User: The target is a SnoaL-like domain-containing protein from Lentilactobacillus.

Target sequence: MSEKEQTINQYFQLSDQASKSQAALHSIIELFADDAEIFGATGETCAGTKAITNFFTDFFNRNVKLKHLCHVFMADNHYKAEWAVSGQKKTGDLFALHGYDTYEFDSTNHIKYLKVTIAN

Starting nanobody, numbered sequentially: QVQLVESGGGLVQAGGSLRLSCAVSGRISNYIGMGWFRQAPGKEREFVATIYRIKGTTLYADSVKGRFTISRDTAKNMVFLQMNSLKIEDTALYYCAVFLLDDDDDDDDDEIYIYWGQGTQVTVSS

Folding the sequences together gives this model.
């Protein structure tokens, strides 16, 4: 398994813990380059450590439980992940989503680009 | 198995300094951070400081910010806590901790496990 695949798998593993563990939340943020960009499924965009920290903090604070399955693959010279998640929001609402991520990495194997697309 | 061995505790006068050390051994390839917690008599264990694995980002409890410094030696798997300007309220049993992400293949329970040392006593006197 490549170092980049290991990073993506770790991202999903930590995502299942970050609503209940500050260590997991901060470890997710450390996977991203300082100048990284995230493009979310609803058009939200984040650039740089402060914005990414706020993005993940807000996301995980809204949820009490998340469980992902993921499959990492290569297409078009990019690492990608197909994922499915089930979750429960702090409001009590249950949800399930299916989606795809596209990743780019910098020369130190930190995530520099992440684009999230919801599938249906 | 993971083992953590703390050292450097002792008796010190208020305003003084101590440096705690923790040696971590065993299977820790999936660790995500190391840190220090403390427990005073009759109180719950509380967070003191953490240093995260990848970038070495540090986080401190408000009560120790500016007085305590966490650092590490990644080659030796050691974590340190420099404690300056010690107060009577800092008296506690100090625990080293390591946070591991369970990389278990099997079921759905990827979890953060915390392994603890046995603790080293810090006593601050007036």

Reply: All structures and effects on binding here are computed estimates, untested by experiment.

User: Assess whether the nanobody mutation Y52R damages binding to the target.

Reply: It does; predicted binding suffers badly. In the parent, the current best design, Y52 in CDR2 lies against the target's helical residues A23, H26 and E30. The mutant has no reliable bound structure. Arginine could in principle pair with E30, but a flexible, charged chain probably cannot replace the flat ring.

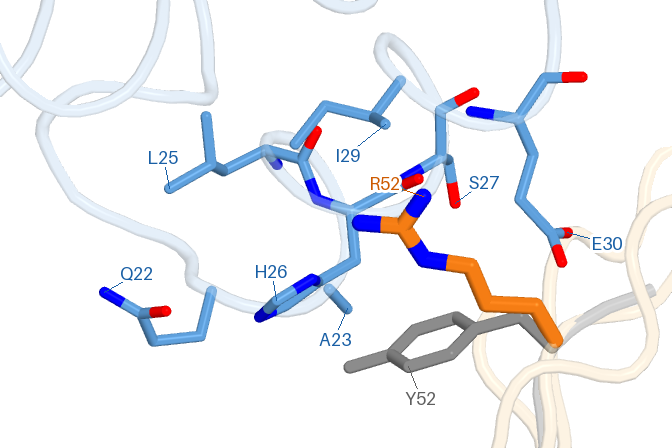
Y52R overlaid on the parent's pose near target A23, H26 and E30, with the old side chain gray, the new one orange and target residues blue. These views use one predicted model apiece and draw its polar contacts as dashes; the description keeps to bonds found in a majority of the models.

User: Does Y52H+I54V compromise recognition of the target?

Reply: Yes, predicted recognition is severely compromised. Besides Y52, this alters its CDR2 neighbor I54, which touches target E30 and L31 and hydrogen-bonds to E30 through its backbone. Both replacements are smaller and may leave the helix poorly covered, but no convincing complex emerges, and neither can be blamed alone.

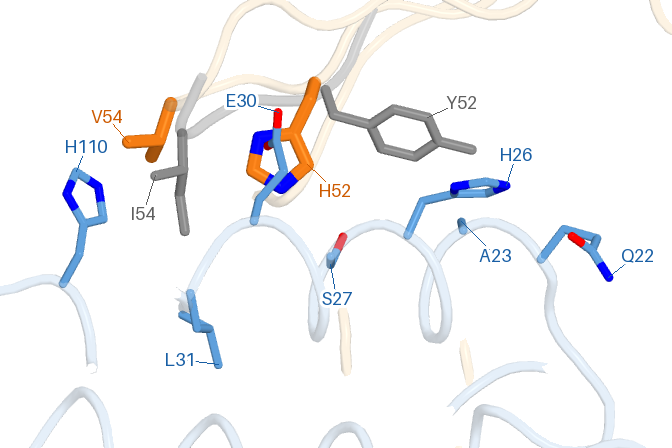
Y52H+I54V overlaid on the parent's pose near target A23, H26, E30 and L31.

User: Is D110Q+E111L a favorable change for binding?

Reply: No, it is predicted to be highly unfavorable. In the parent's CDR3, D110 rests on target Q13 and makes a backbone hydrogen bond to Q17, while E111 only grazes Q17. The mutant removes both negative charges and cannot be placed reliably on the target. Those modest contacts do not explain so large a loss.

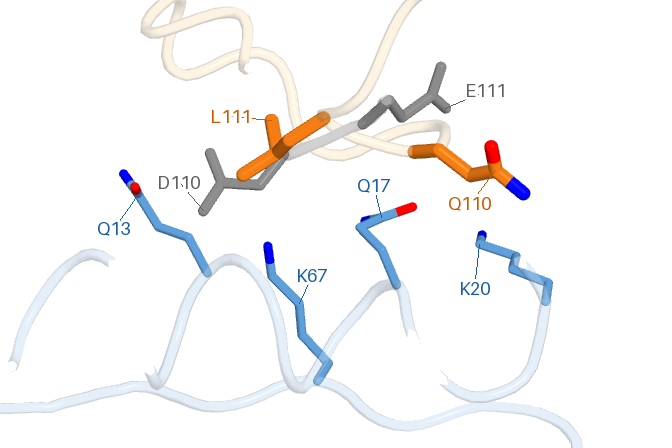
D110Q+E111L overlaid on the parent's pose near target Q13, Q17 and K67.

User: Assess whether D110Y alone harms binding.

Reply: It doesn't; predicted binding improves greatly. Tyrosine keeps the contact with target Q13 and the backbone hydrogen bond to Q17, and the neighboring binder residue D109 gains a salt bridge with target K67. The ring may offer Q13 a broader surface while helping this acidic loop settle. Position 110 evidently needs no negative charge, and this mutant becomes the parent.

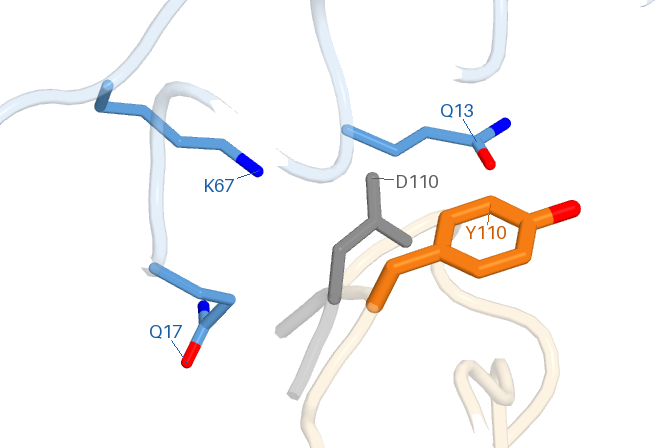
D110Y with target Q13, Q17 and K67.

User: Does I32L+D102E compromise recognition?

Reply: No, modeled recognition improves. In CDR1, I32 touches target A23 and S27, whereas L32 touches L14 and S27. Leucine branches farther from the backbone, which may help it reach the hydrophobic L14. Position 102 in CDR3 has no lasting target contact with either acid. That makes I32L the likelier contributor, though it is not tested alone. Both mutations are kept.

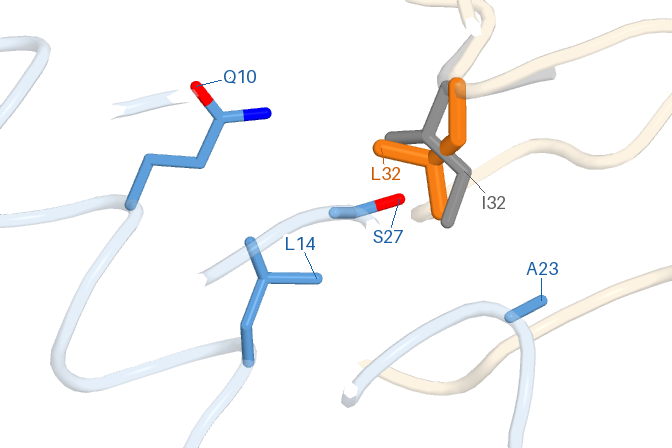
I32L with target L14, A23 and S27.

User: Would you call F99G favorable for binding?

Reply: No, the prediction is strongly unfavorable. F99 in CDR3 covers target A23, whose small methyl group leaves room for a large ring. Glycine removes that nonpolar surface and may also loosen the base of the loop. No dependable binding arrangement remains.

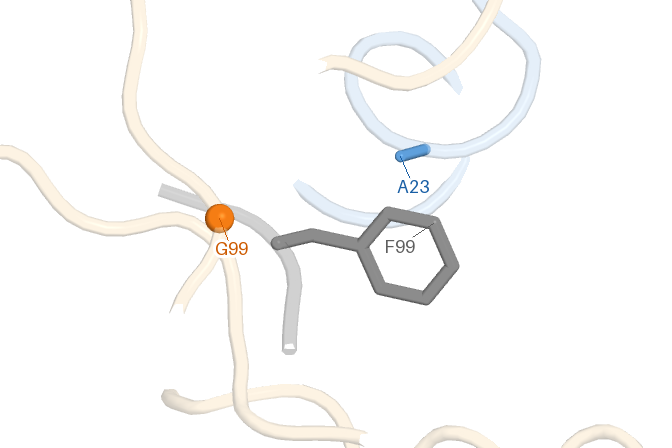
F99G with target A23.

User: Assess whether K55L weakens binding.

Reply: It does; expected binding drops sharply. K55 in CDR2 forms a salt bridge with target D34 and a hydrogen bond to the backbone of target F32. It also lies along target E30 and H110, with its own backbone bonded to E30. Leucine lacks the charged tip that D34 and F32 engage, which probably explains why the mutant finds no settled position.

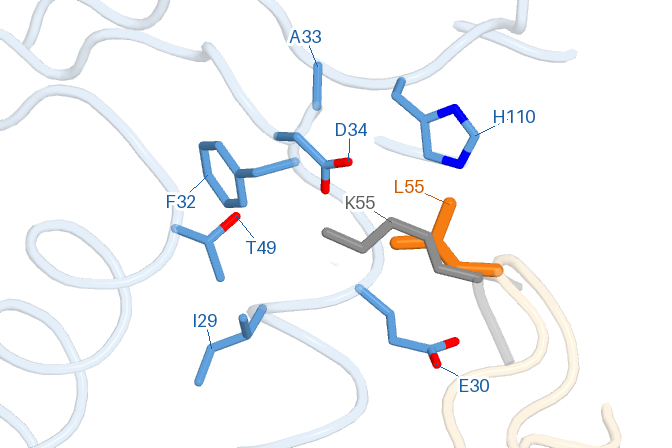
K55L with target E30, F32, D34 and H110.

User: Does T57G+I112V impair recognition?

Reply: No, recognition is predicted to improve. In CDR2, T57 hydrogen-bonds to target E30, and G57 does so through its backbone, so the hydroxyl appears dispensable. In CDR3, the smaller V112 keeps target Q17 and trades A24 for S21. Binder L32 also picks up A23, and E111 now rests against Q17. The trimmed side chains may let the loops sit closer, but their contributions cannot be separated. Both enter the parent.

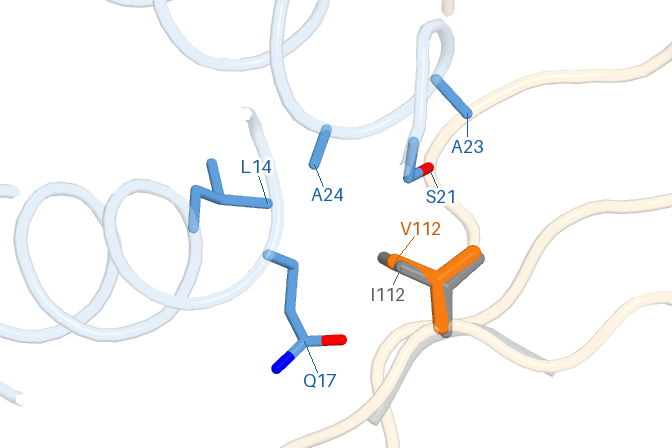
I112V with target Q17, S21 and A24.

User: Is Y52N+I54V a favorable change?

Reply: No, it is very unfavorable in the predictions, with no credible complex. Asparagine gives up the ring that spans target A23, H26 and E30, while valine shortens the side chain beside E30 and L31. Because I54V also accompanies Y52H, these pairs cannot show whether valine is tolerated by itself.

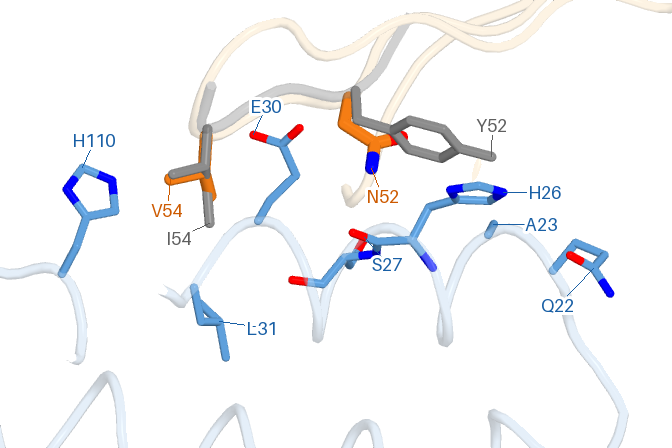
Y52N+I54V with target A23, H26, E30 and L31.

User: Assess whether Y52T on its own damages binding.

Reply: It does; computed binding suffers heavily, and the mutant's placement is uncertain. Threonine retains a hydroxyl but is probably too short to span target A23, H26 and E30. Together with Y52R, this suggests that the site depends on tyrosine's size and shape, which polarity alone cannot replace.

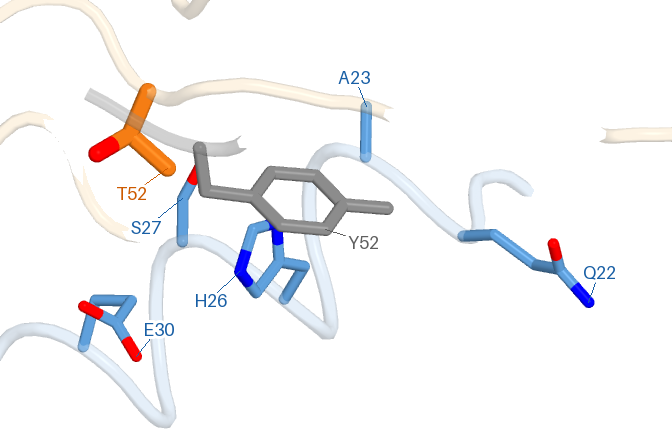
Y52T with target A23, H26 and E30.

User: Does K55R compromise recognition?

Reply: Yes, modeled recognition declines, though less than with leucine. Arginine preserves lysine's contacts, including the salt bridge to target D34 and the bond to the F32 backbone, and adds A33. Elsewhere, binder L32 loses target S27. The bulkier tip may shift the nanobody, so retaining the charge and adding a contact need not give a better fit. K55 stays.

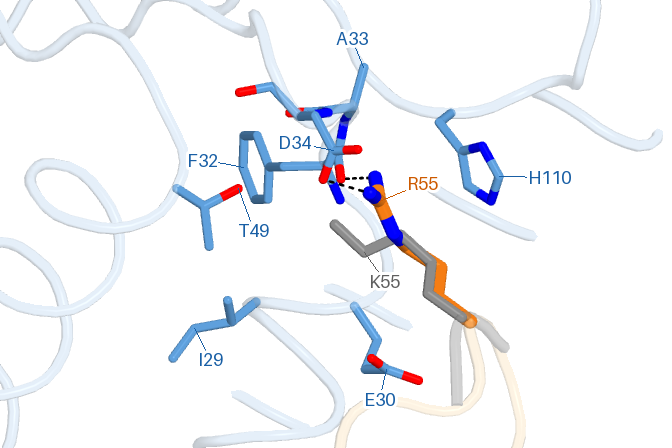
K55R with target E30, F32, A33, D34 and H110.

User: Is L101R favorable for binding the target?

Reply: No, it is expected to be markedly unfavorable. L101 in CDR3 makes a hydrophobic contact with target L14. Arginine brings a long, charged side chain to that spot, where it would probably be costly to bury, and no trustworthy bound structure results.

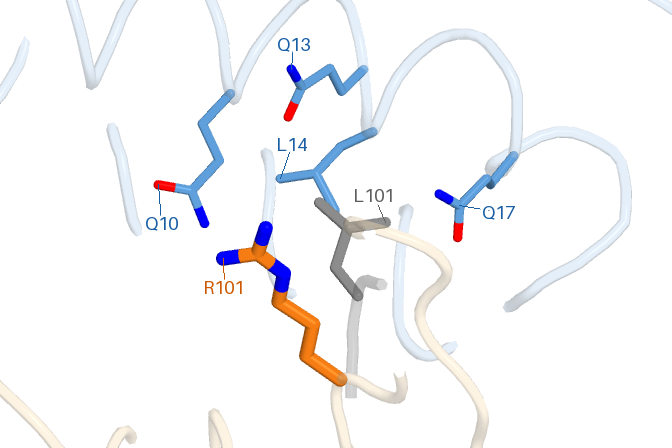
L101R with target Q13, L14 and Q17.

User: Assess whether L59W hurts binding.

Reply: It doesn't; predicted binding improves. Both leucine and tryptophan at this CDR2 position lean on target H26, but the indole offers a broader face. Binder Y52 gains a hydrogen bond to H26, while L32 loses its contact with A23. Tryptophan may hold the histidine in a better position for Y52. The parent takes on W59.

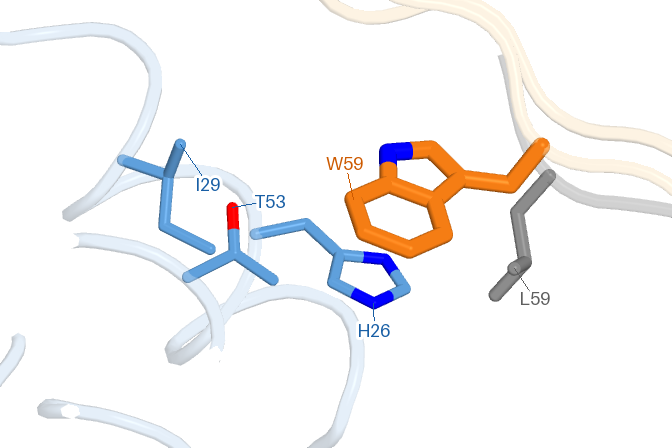
L59W with target H26, I29 and T53.

User: Does L32M compromise recognition?

Reply: Yes, predicted recognition is weaker. L32 touches target L14 and S27, whereas methionine gives up both and reaches A23 instead. As the starting isoleucine also misses L14, leucine's particular shape seems to matter beyond its hydrophobicity. L32 is retained.

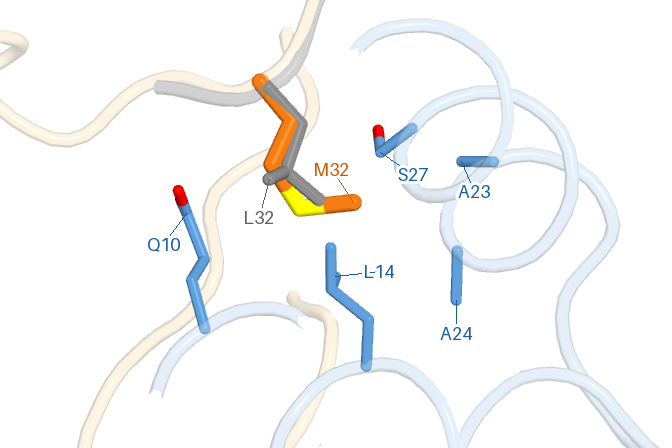
L32M with target L14, A23 and S27.

User: Would L101Y be a favorable change?

Reply: No, it is predicted to be strongly unfavorable. Tyrosine keeps leucine's contact with target L14 and adds Q13, but binder Y110 loses its own contact with Q13. The two rings may compete for space. Along with L101R, this points to a site suited to a compact, nonpolar side chain.

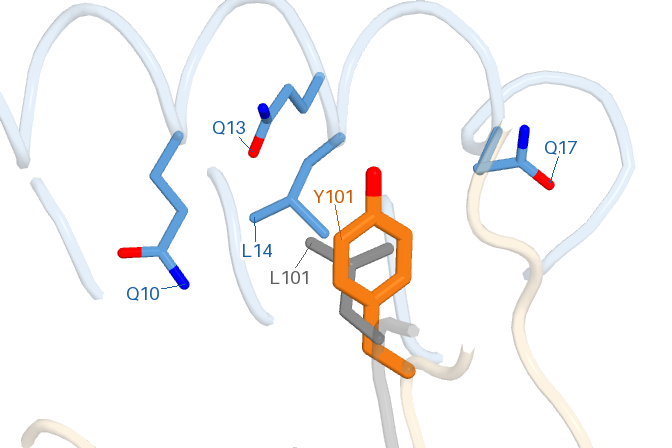
L101Y with target Q13, L14 and Q17.

User: Which design is best overall, and what does this target want from a binder?

Reply: The best carries I32L+T57G+L59W+D102E+D110Y+I112V. It has a confidently modeled interface and is predicted to bind far better than the starting nanobody.

Final sequence: QVQLVESGGGLVQAGGSLRLSCAVSGRISNYLGMGWFRQAPGKEREFVATIYRIKGGTWYADSVKGRFTISRDTAKNMVFLQMNSLKIEDTALYYCAVFLLEDDDDDDDYEVYIYWGQGTQVTVSS

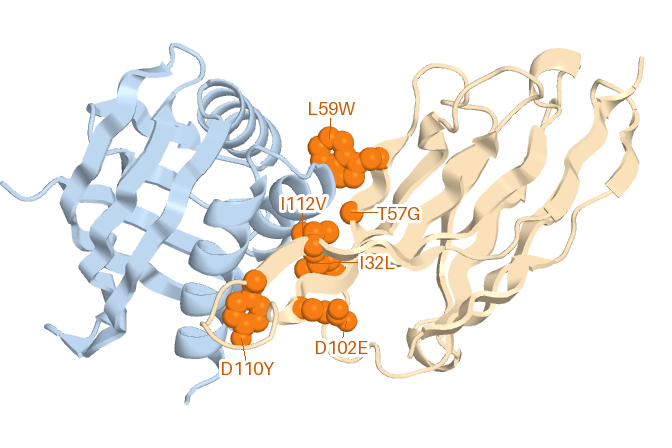
The whole final complex, with the target pale blue, the binder pale orange and side chains that differ from the start as orange spheres.

The predictions favor aromatic cover for the target helix bearing A23, H26 and E30: binder Y52 across all three, F99 on A23 and W59 on H26. Target E30 takes hydrogen bonds from the CDR2 backbone at positions 54 to 57, and lysine at 55 is preferred for reaching target D34 and the F32 backbone.

Around target L14, they favor leucine at binder positions 32 and 101. Along target Q13 and Q17, they favor tyrosine at 110, with the acidic D109 beside it pairing with K67. L32, G57, E102 and V112 all arrive in paired mutations, so their individual benefits over the starting residues are less certain.

The changes to avoid, by these predictions, are removing the ring at 52 or 99, replacing K55 even with arginine, putting methionine at 32, and placing a charged or bulky residue at 101. An added contact can cost another elsewhere, so each side chain has to suit its binder neighbors as well as the target.